# Reading a minibinder's interface with a DUF4440 protein

The starting design is an 87-residue helical minibinder that sits against a DUF4440 domain-containing protein from Pseudomonadaceae. All structures and changes in binding described here are computed predictions, not laboratory measurements.

Target sequence: MDTQKLVNEVLAAEEARRRALIDDNAAKVAEVFAQDLVYVHTSGLIHDRDQYLAYARDVVRYLNVEREGLAVRVYGDTAVMTGYQVNTLQKRGEDAVVRGEGFVTQVWVKGAKGWQISSFHGSRLQG

Starting design: PSPAELELLYETIDDFFGAVPADLLRFRREFFGASPVDLGDLDALAAALSRFFAEYPRRTGRGAAFDLPPRQPRLLAAQYIDRAERR

Modelled complex:
Amino acid sequence: MDTQKLVNEVLAAEEARRRALIDDNAAKVAEVFAQDLVYVHTSGLIHDRDQYLAYARDVVRYLNVEREGLAVRVYGDTAVMTGYQVNTLQKRGEDAVVRGEGFVTQVWVKGAKGWQISSFHGSRLQG
Amino acid sequence: PSPAELELLYETIDDFFGAVPADLLRFRREFFGASPVDLGDLDALAAALSRFFAEYPRRTGRGAAFDLPPRQPRLLAAQYIDRAERR
Repeated sequence: MDTQKLVNEVLAAEEARRRALIDDNAAKVAEVFAQDLVYVHTSGLIHDRDQYLAYARDVVRYLNVEREGLAVRVYGDTAVMTGYQVNTLQKRGEDAVVRGEGFVTQVWVKGAKGWQISSFHGSRLQG
Repeated sequence: PSPAELELLYETIDDFFGAVPADLLRFRREFFGASPVDLGDLDALAAALSRFFAEYPRRTGRGAAFDLPPRQPRLLAAQYIDRAERR
């Protein structure tokens, strides 16, 4: 198995996640996350898949998702991605915008539908 | 609870979710404003937040994003108390 090919596939899947969120495309966002998703927000809030999809659909609008320092390590059909993330979020139905920075570990699993995130864990930076 | 305590509680909830709807502020005031809950008592606040997040979605129709797993109300209560002690 070509490890660099798999790394590039995971990087492309992360770009697809970024695009889906920024485009506010609920169907594409749903494709990114595995059925067994555990999503830990930088505050410690924990969502399963349905809760996170509802959050992205009903609570916040992702104006931008910035990534820096992405590194991917592949272990068979599992990949671990680490890196910085800055989210620019707008409260839906309101003008208020918030910006949050963290360091994120994402576990990707390759299945019949391609690479999906099974674990997303953000840690708050600078405090 | 005092107005200052209620405002800090709202700020803590807002930070925890990253965003909360404006009607949560009004419901919070109604729910906690009429209650003798000591916001400095971890067990009491955790229990009150558990009831609040069971009732808020049901009364407002807002979805799963605010339906907390069993241990999250206590985490939120601890975050409030930590912030209150720092002020």

The binder's Phe16 and Phe17, in helix 1, and Gln72, Leu75 and Gln79, in helix 4, gather around target Ser43 and the strand that follows it. A binder loop carrying Ala64 through Asp67 meets target His47 and the helix bearing Gln51, Ala54, Tyr55 and Val59. Elsewhere, binder Asp14 and Ala19 reach target Lys91, while binder Ala22 reaches target Glu94.

Each design below makes one or two swaps in the parent, meaning the best design so far.

## Helices 1, 2 and 4 and the interface loop

Q: Do F17L and A22S render the binder less effective at binding the target?

A: Yes, far less effective in the prediction. In the parent, Phe17 rests against target Leu45 and makes a backbone hydrogen bond with target Tyr55, while Ala22 makes one with target Glu94. The variant cannot be placed reliably. Losing the broad aromatic ring may be responsible, but the two swaps are not separated.

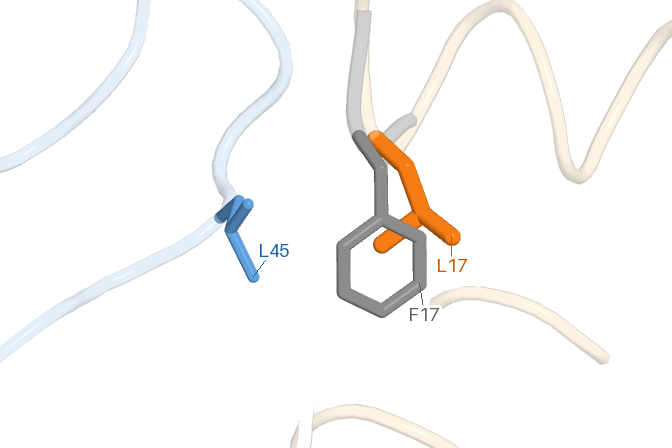
F17L beside target Leu45, with the old side chain gray, the new one orange and the target blue. Dashes in these pictures mark polar contacts in a single prediction; the discussion ignores those that don't recur across predictions.

Q: Rank A65S with L68V against the parent: which binds more strongly?

A: The parent, by a wide predicted margin. Its Ala65 nestles against target Ala54 and Tyr55, with a backbone hydrogen bond to His47, and its Leu68 grazes target Leu45. Adding a hydroxyl and shortening a hydrophobic side chain could each disturb this loop, but the variant's placement is too uncertain to tell.

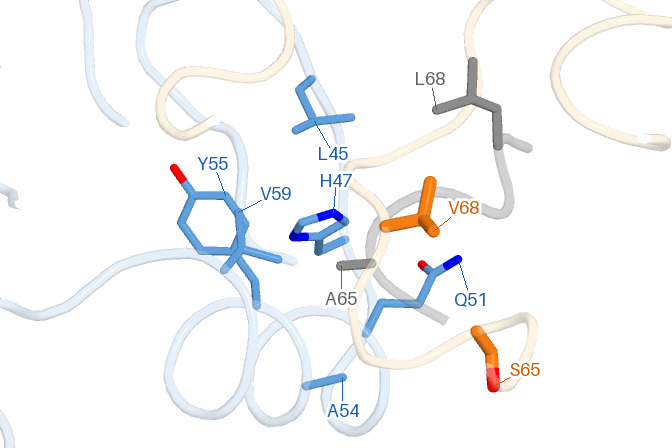
A65S and L68V overlaid on the parent's pose, near target Leu45, His47, Ala54 and Tyr55.

Q: Good or bad for binding: F16L?

A: Very bad, as modelled. Binder Phe16 lies across target Ser43, Gly44 and Leu45, making a backbone hydrogen bond with Ser43. With leucine, no dependable arrangement emerges. Glycine leaves a strand's backbone exposed, and a flat ring probably covers that surface better than a branched side chain does.

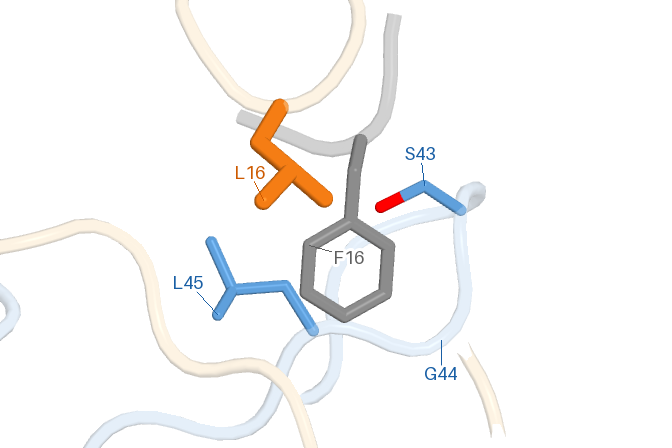
F16L overlaid on the parent's pose, with target Ser43, Gly44 and Leu45.

Q: Do P69M and Q72V make the binder less effective?

A: Yes, predicted binding falls sharply. Binder Gln72 hydrogen-bonds to the backbone of target Gly44 and Ile46 and leans on Leu45, while Pro69, in the binder's loop, only brushes Ile46. The variant has no trustworthy fit. Valine's side chain cannot make those bonds, though removing proline may also loosen the loop.

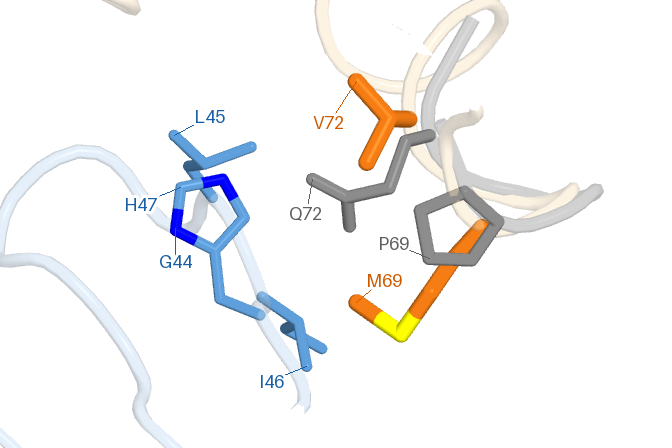
Q72V and P69M overlaid on the parent's pose, along target Gly44 through His47.

Q: Which binds more strongly, the parent or a design with F16W and P69Y?

A: The parent is predicted to be much stronger. Larger side chains replace Phe16, over target Gly44, and Pro69, beside target Ile46, and the binding geometry becomes uncertain. Crowding is plausible at either site, so this is no verdict on tryptophan alone.

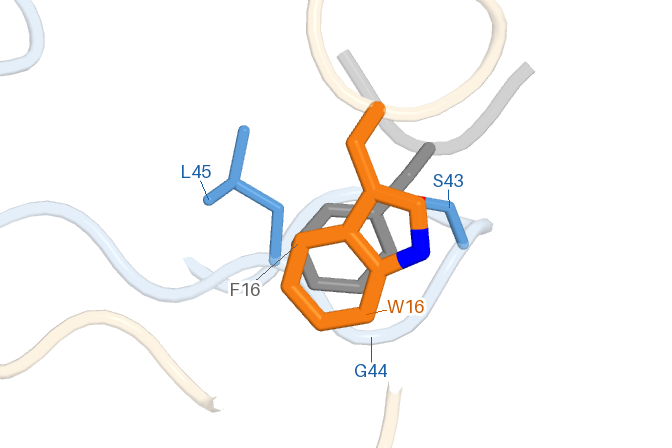
F16W overlaid on the parent's pose, against target Ser43, Gly44 and Leu45.

Q: Good or bad for binding: P73H?

A: Good, with a large predicted gain. Neither proline nor histidine keeps a steady contact with the target from this position in helix 4, but binder Leu68 now settles against target Leu45. Proline restricts the backbone and lacks an amide hydrogen, so replacing it may let the helix and adjoining loop sit better. P73H is carried forward in the new parent.

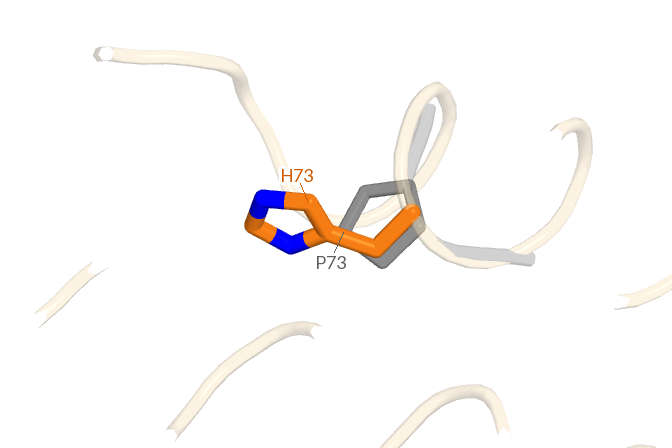
P73H, with no target residue close enough to be drawn.

## Around target Gly44 and Leu45

Q: Does F17P render the binder less effective?

A: Yes, far less, by prediction. The parent's Phe17 touches target Leu45 and has a backbone hydrogen bond to Tyr55, whereas the proline variant finds no reliable seat. Proline removes the ring and probably distorts helix 1, which also carries Phe16.

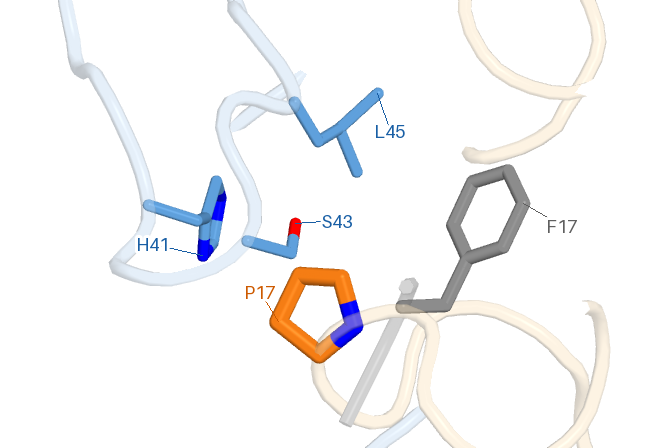
F17P near target His41, Ser43 and Leu45.

Q: Rank F16R against the parent: which binds more strongly?

A: The parent, and the computed gap is large. Arginine brings a flexible, charged side chain to where Phe16 covers target Ser43 through Leu45, and its own contacts cannot be established. It would likely give up water there without gaining an acidic partner.

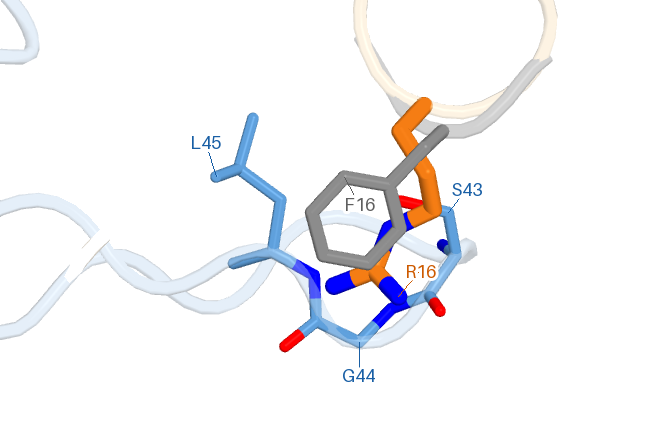
F16R overlaid on the parent's pose, beside target Ser43, Gly44 and Leu45.

Q: Good or bad for binding: F16V?

A: Bad, with a steep predicted loss. Valine is probably too short to span target Ser43 through Leu45 as the ring does, and the complex is left ill defined. Together with the leucine result, this suggests that being hydrophobic is not enough at binder position 16.

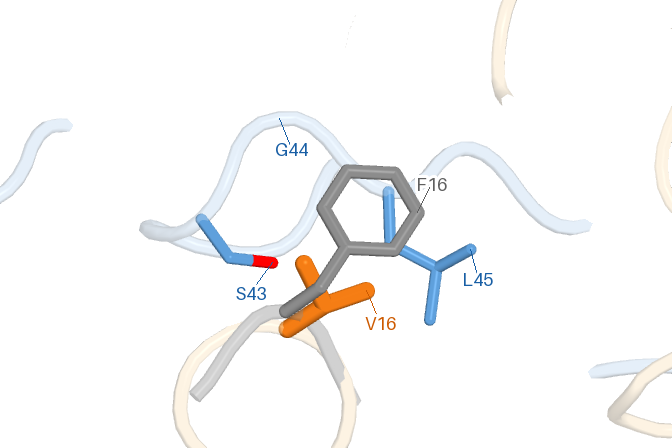
F16V with target Ser43, Gly44 and Leu45.

Q: Do F17L and L68F make the binder less effective?

A: Yes, modelled binding is much weaker. Binder Phe17 and Leu68 both press on target Leu45 in the parent, and exchanging their side chains leaves no convincing arrangement. The overall composition is unchanged, so the location of each shape seems to matter, although neither swap can be singled out.

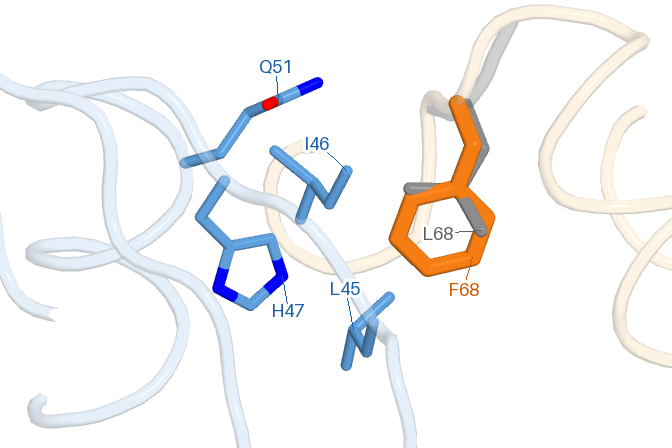
L68F near target Leu45, Ile46, His47 and Gln51.

## Target Ile46, His47 and the neighbouring helix

Q: Rank A65S alone against the parent: which binds more strongly?

A: The parent is predicted to bind more strongly. Like alanine, serine makes the backbone hydrogen bond to target His47 and fits against Ala54 and Tyr55, so the contacts do not explain the loss. One possibility is the cost of partly burying a hydroxyl where a methyl group suffices.

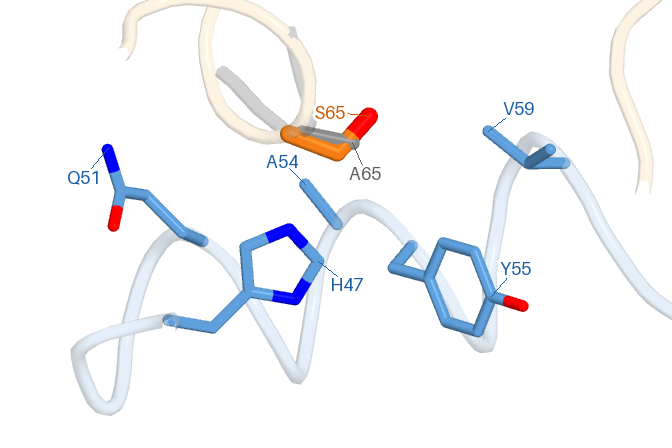
A65S among target His47, Gln51, Ala54, Tyr55 and Val59.

Q: Good or bad for binding: A65N with Q72Y?

A: Very bad, according to the prediction. In the parent, Ala65 tucks against target Ala54 and Tyr55, and Gln72 bonds to the target strand's backbone. The variant's position is unresolved. Asparagine may be too large and polar for the first site, or tyrosine too bulky for the second, or both.

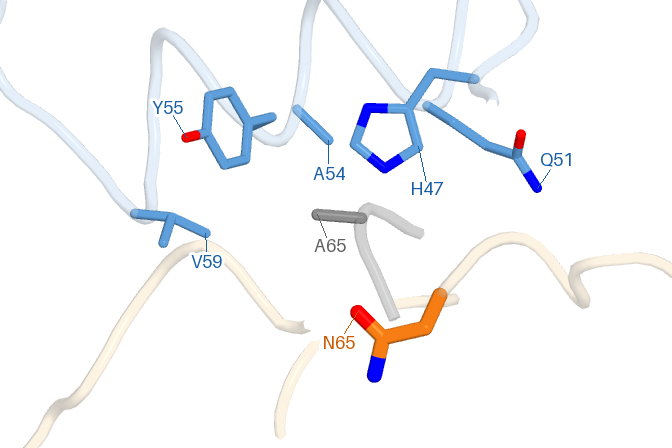
A65N overlaid on the parent's pose, near target His47, Ala54 and Tyr55.

Q: Does Q72M render the binder less effective?

A: Yes, it is expected to be far less effective. Binder Gln72 lies along target Leu45 and Ile46 while hydrogen-bonding to the backbone of Gly44 and Ile46; methionine yields no credible placement. Because methionine is similar in size but lacks the amide, which both donates and accepts hydrogen bonds, those bonds are probably what matters.

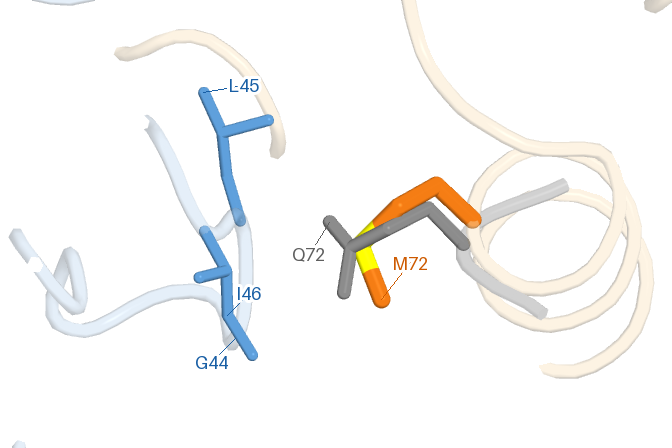
Q72M beside target Gly44, Leu45 and Ile46.

## Helix 2 and the binder's loops

Q: Rank L25R with G40S against the parent: which binds more strongly?

A: The variant appears far stronger in the prediction. Leu25, in binder helix 2, has no lasting target contact, whereas Arg25 forms a salt bridge with target Glu94, albeit close to the like charge of Lys91. Binder position 40, in a loop, has no steady contact before or after. Binder Asp14 loses its salt bridge to Lys91, and binder Ala22 its backbone hydrogen bond to Glu94. The gain cannot be assigned to one swap, and both are carried forward.

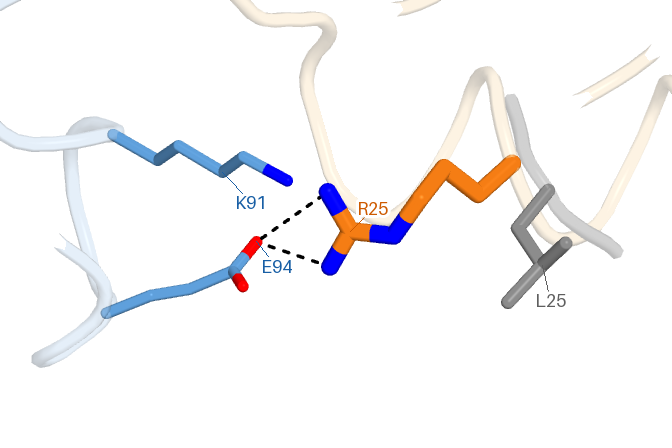
L25R with target Lys91 and Glu94.

Q: Good or bad for binding: A64L?

A: Bad, by a large computed margin. In this parent, Ala64 only skims target Gln51 and Ala54, yet with leucine the binder cannot be positioned with any certainty. Such light contacts explain little, though the longer side chain may keep the loop from approaching the target helix.

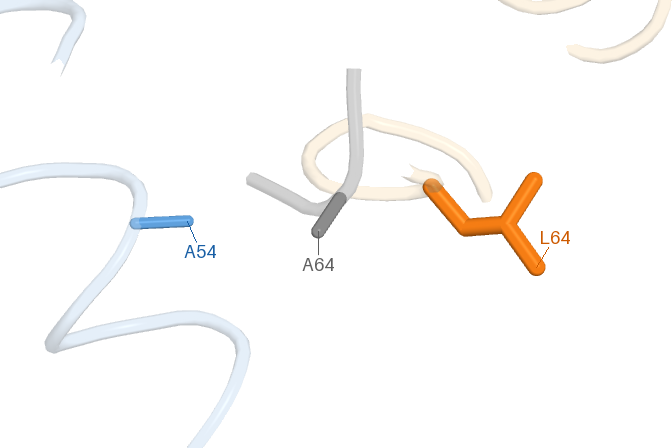
A64L overlaid on the parent's pose, next to target Ala54.

Q: Do S35R and A64P make the binder less effective?

A: No, it is predicted to be about equally effective. Binder position 35, in a loop, has no steady target contact either way. Pro64 engages target Gln51 and Ala54 more fully than alanine and adds a backbone hydrogen bond to Gln51. A compact ring seems to be tolerated, but the pair brings no clear gain, so the parent stays.

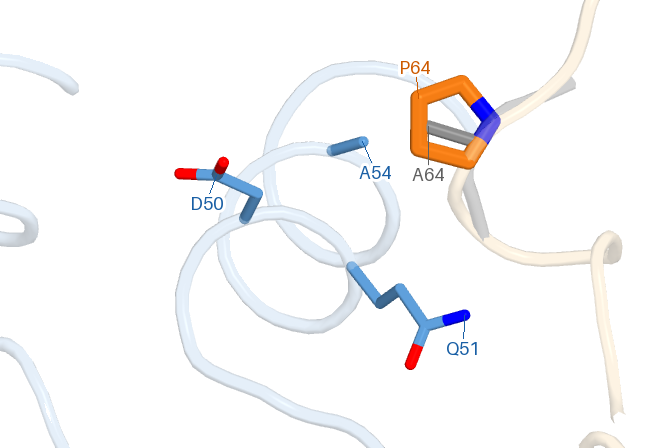
A64P near target Asp50, Gln51 and Ala54.

Q: Rank R25V against the parent: which binds more strongly?

A: Neither; they look equivalent as modelled. Valine gives up the salt bridge with target Glu94 and just grazes Lys91, while binder Val20 gains a backbone hydrogen bond to Lys91. That bond and the relief of charge repulsion may offset the loss. The earlier gain therefore seems not to require the salt bridge, and could reflect Ser40 or the removal of leucine. The parent keeps Arg25.

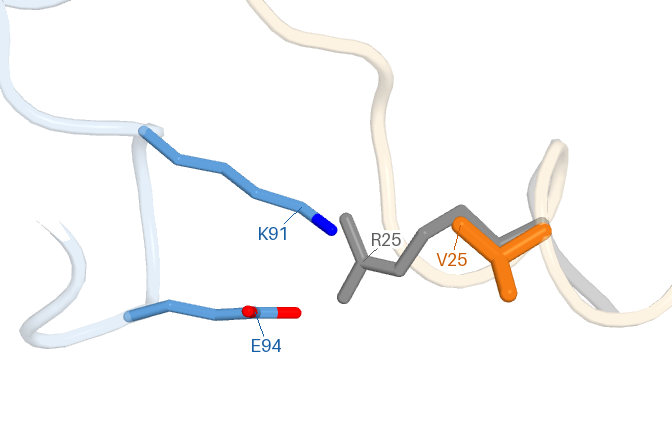
R25V with target Lys91 and Glu94.

Q: Good or bad for binding: A22Y with A65L?

A: Bad, with a large predicted drop. Binder Tyr22, like alanine, only brushes target Glu94. Binder Leu65 touches target Gln51, Ala54 and Tyr55, where this parent's alanine rests on Tyr55, but the backbone hydrogen bond to His47 disappears. So does the one between binder Asp67 and Gln51. Leucine may push the loop out of place, though A22Y could contribute.

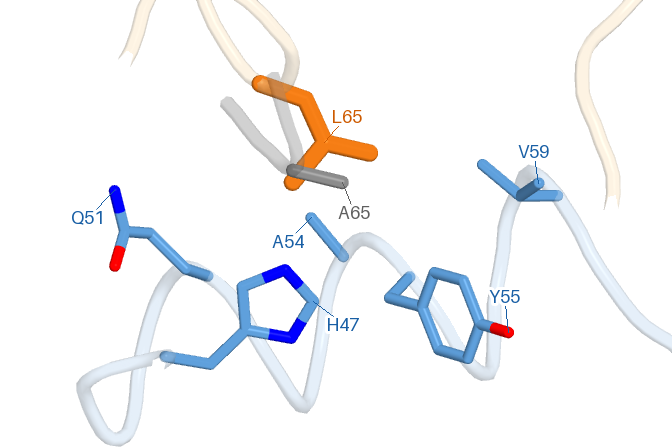
A65L among target His47, Gln51, Ala54, Tyr55 and Val59.

## The whole interface

The best design overall carries L25R, G40S and P73H. It is predicted to bind far better than the start, and its interface is modelled with confidence.

Final design: PSPAELELLYETIDDFFGAVPADLRRFRREFFGASPVDLSDLDALAAALSRFFAEYPRRTGRGAAFDLPPRQHRLLAAQYIDRAERR

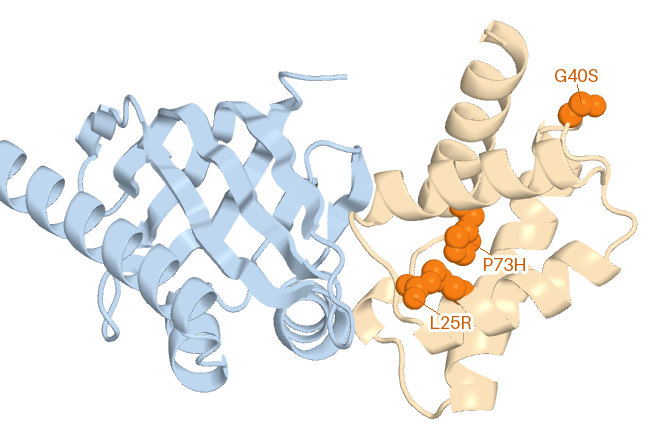
The final complex, with the target pale blue, the binder pale orange and the side chains that differ from the start as orange spheres.

The predictions favor a binder that covers target Ser43 through Ile46 with closely fitted hydrophobic groups and hydrogen bonds to the backbone. That means phenylalanine at binder positions 16 and 17 and glutamine at 72, supported by Leu68. Binder Ala19, Phe66, Asp67, Leu75 and Gln79 also make contacts, but no swap tests them.

Against the target helix, they favor compact binder residues that preserve the loop's backbone hydrogen bonds: alanine at 65, and alanine or proline at 64. Histidine is preferred to proline at 73 despite having no steady target contact. With Ser40 present, arginine and valine serve about equally at 25.

The changes to avoid, on these predictions, are aliphatic or positively charged replacements for Phe16, proline at 17, loss of the amide at 72, leucine at 64, and a hydroxyl or, probably, extra bulk at 65.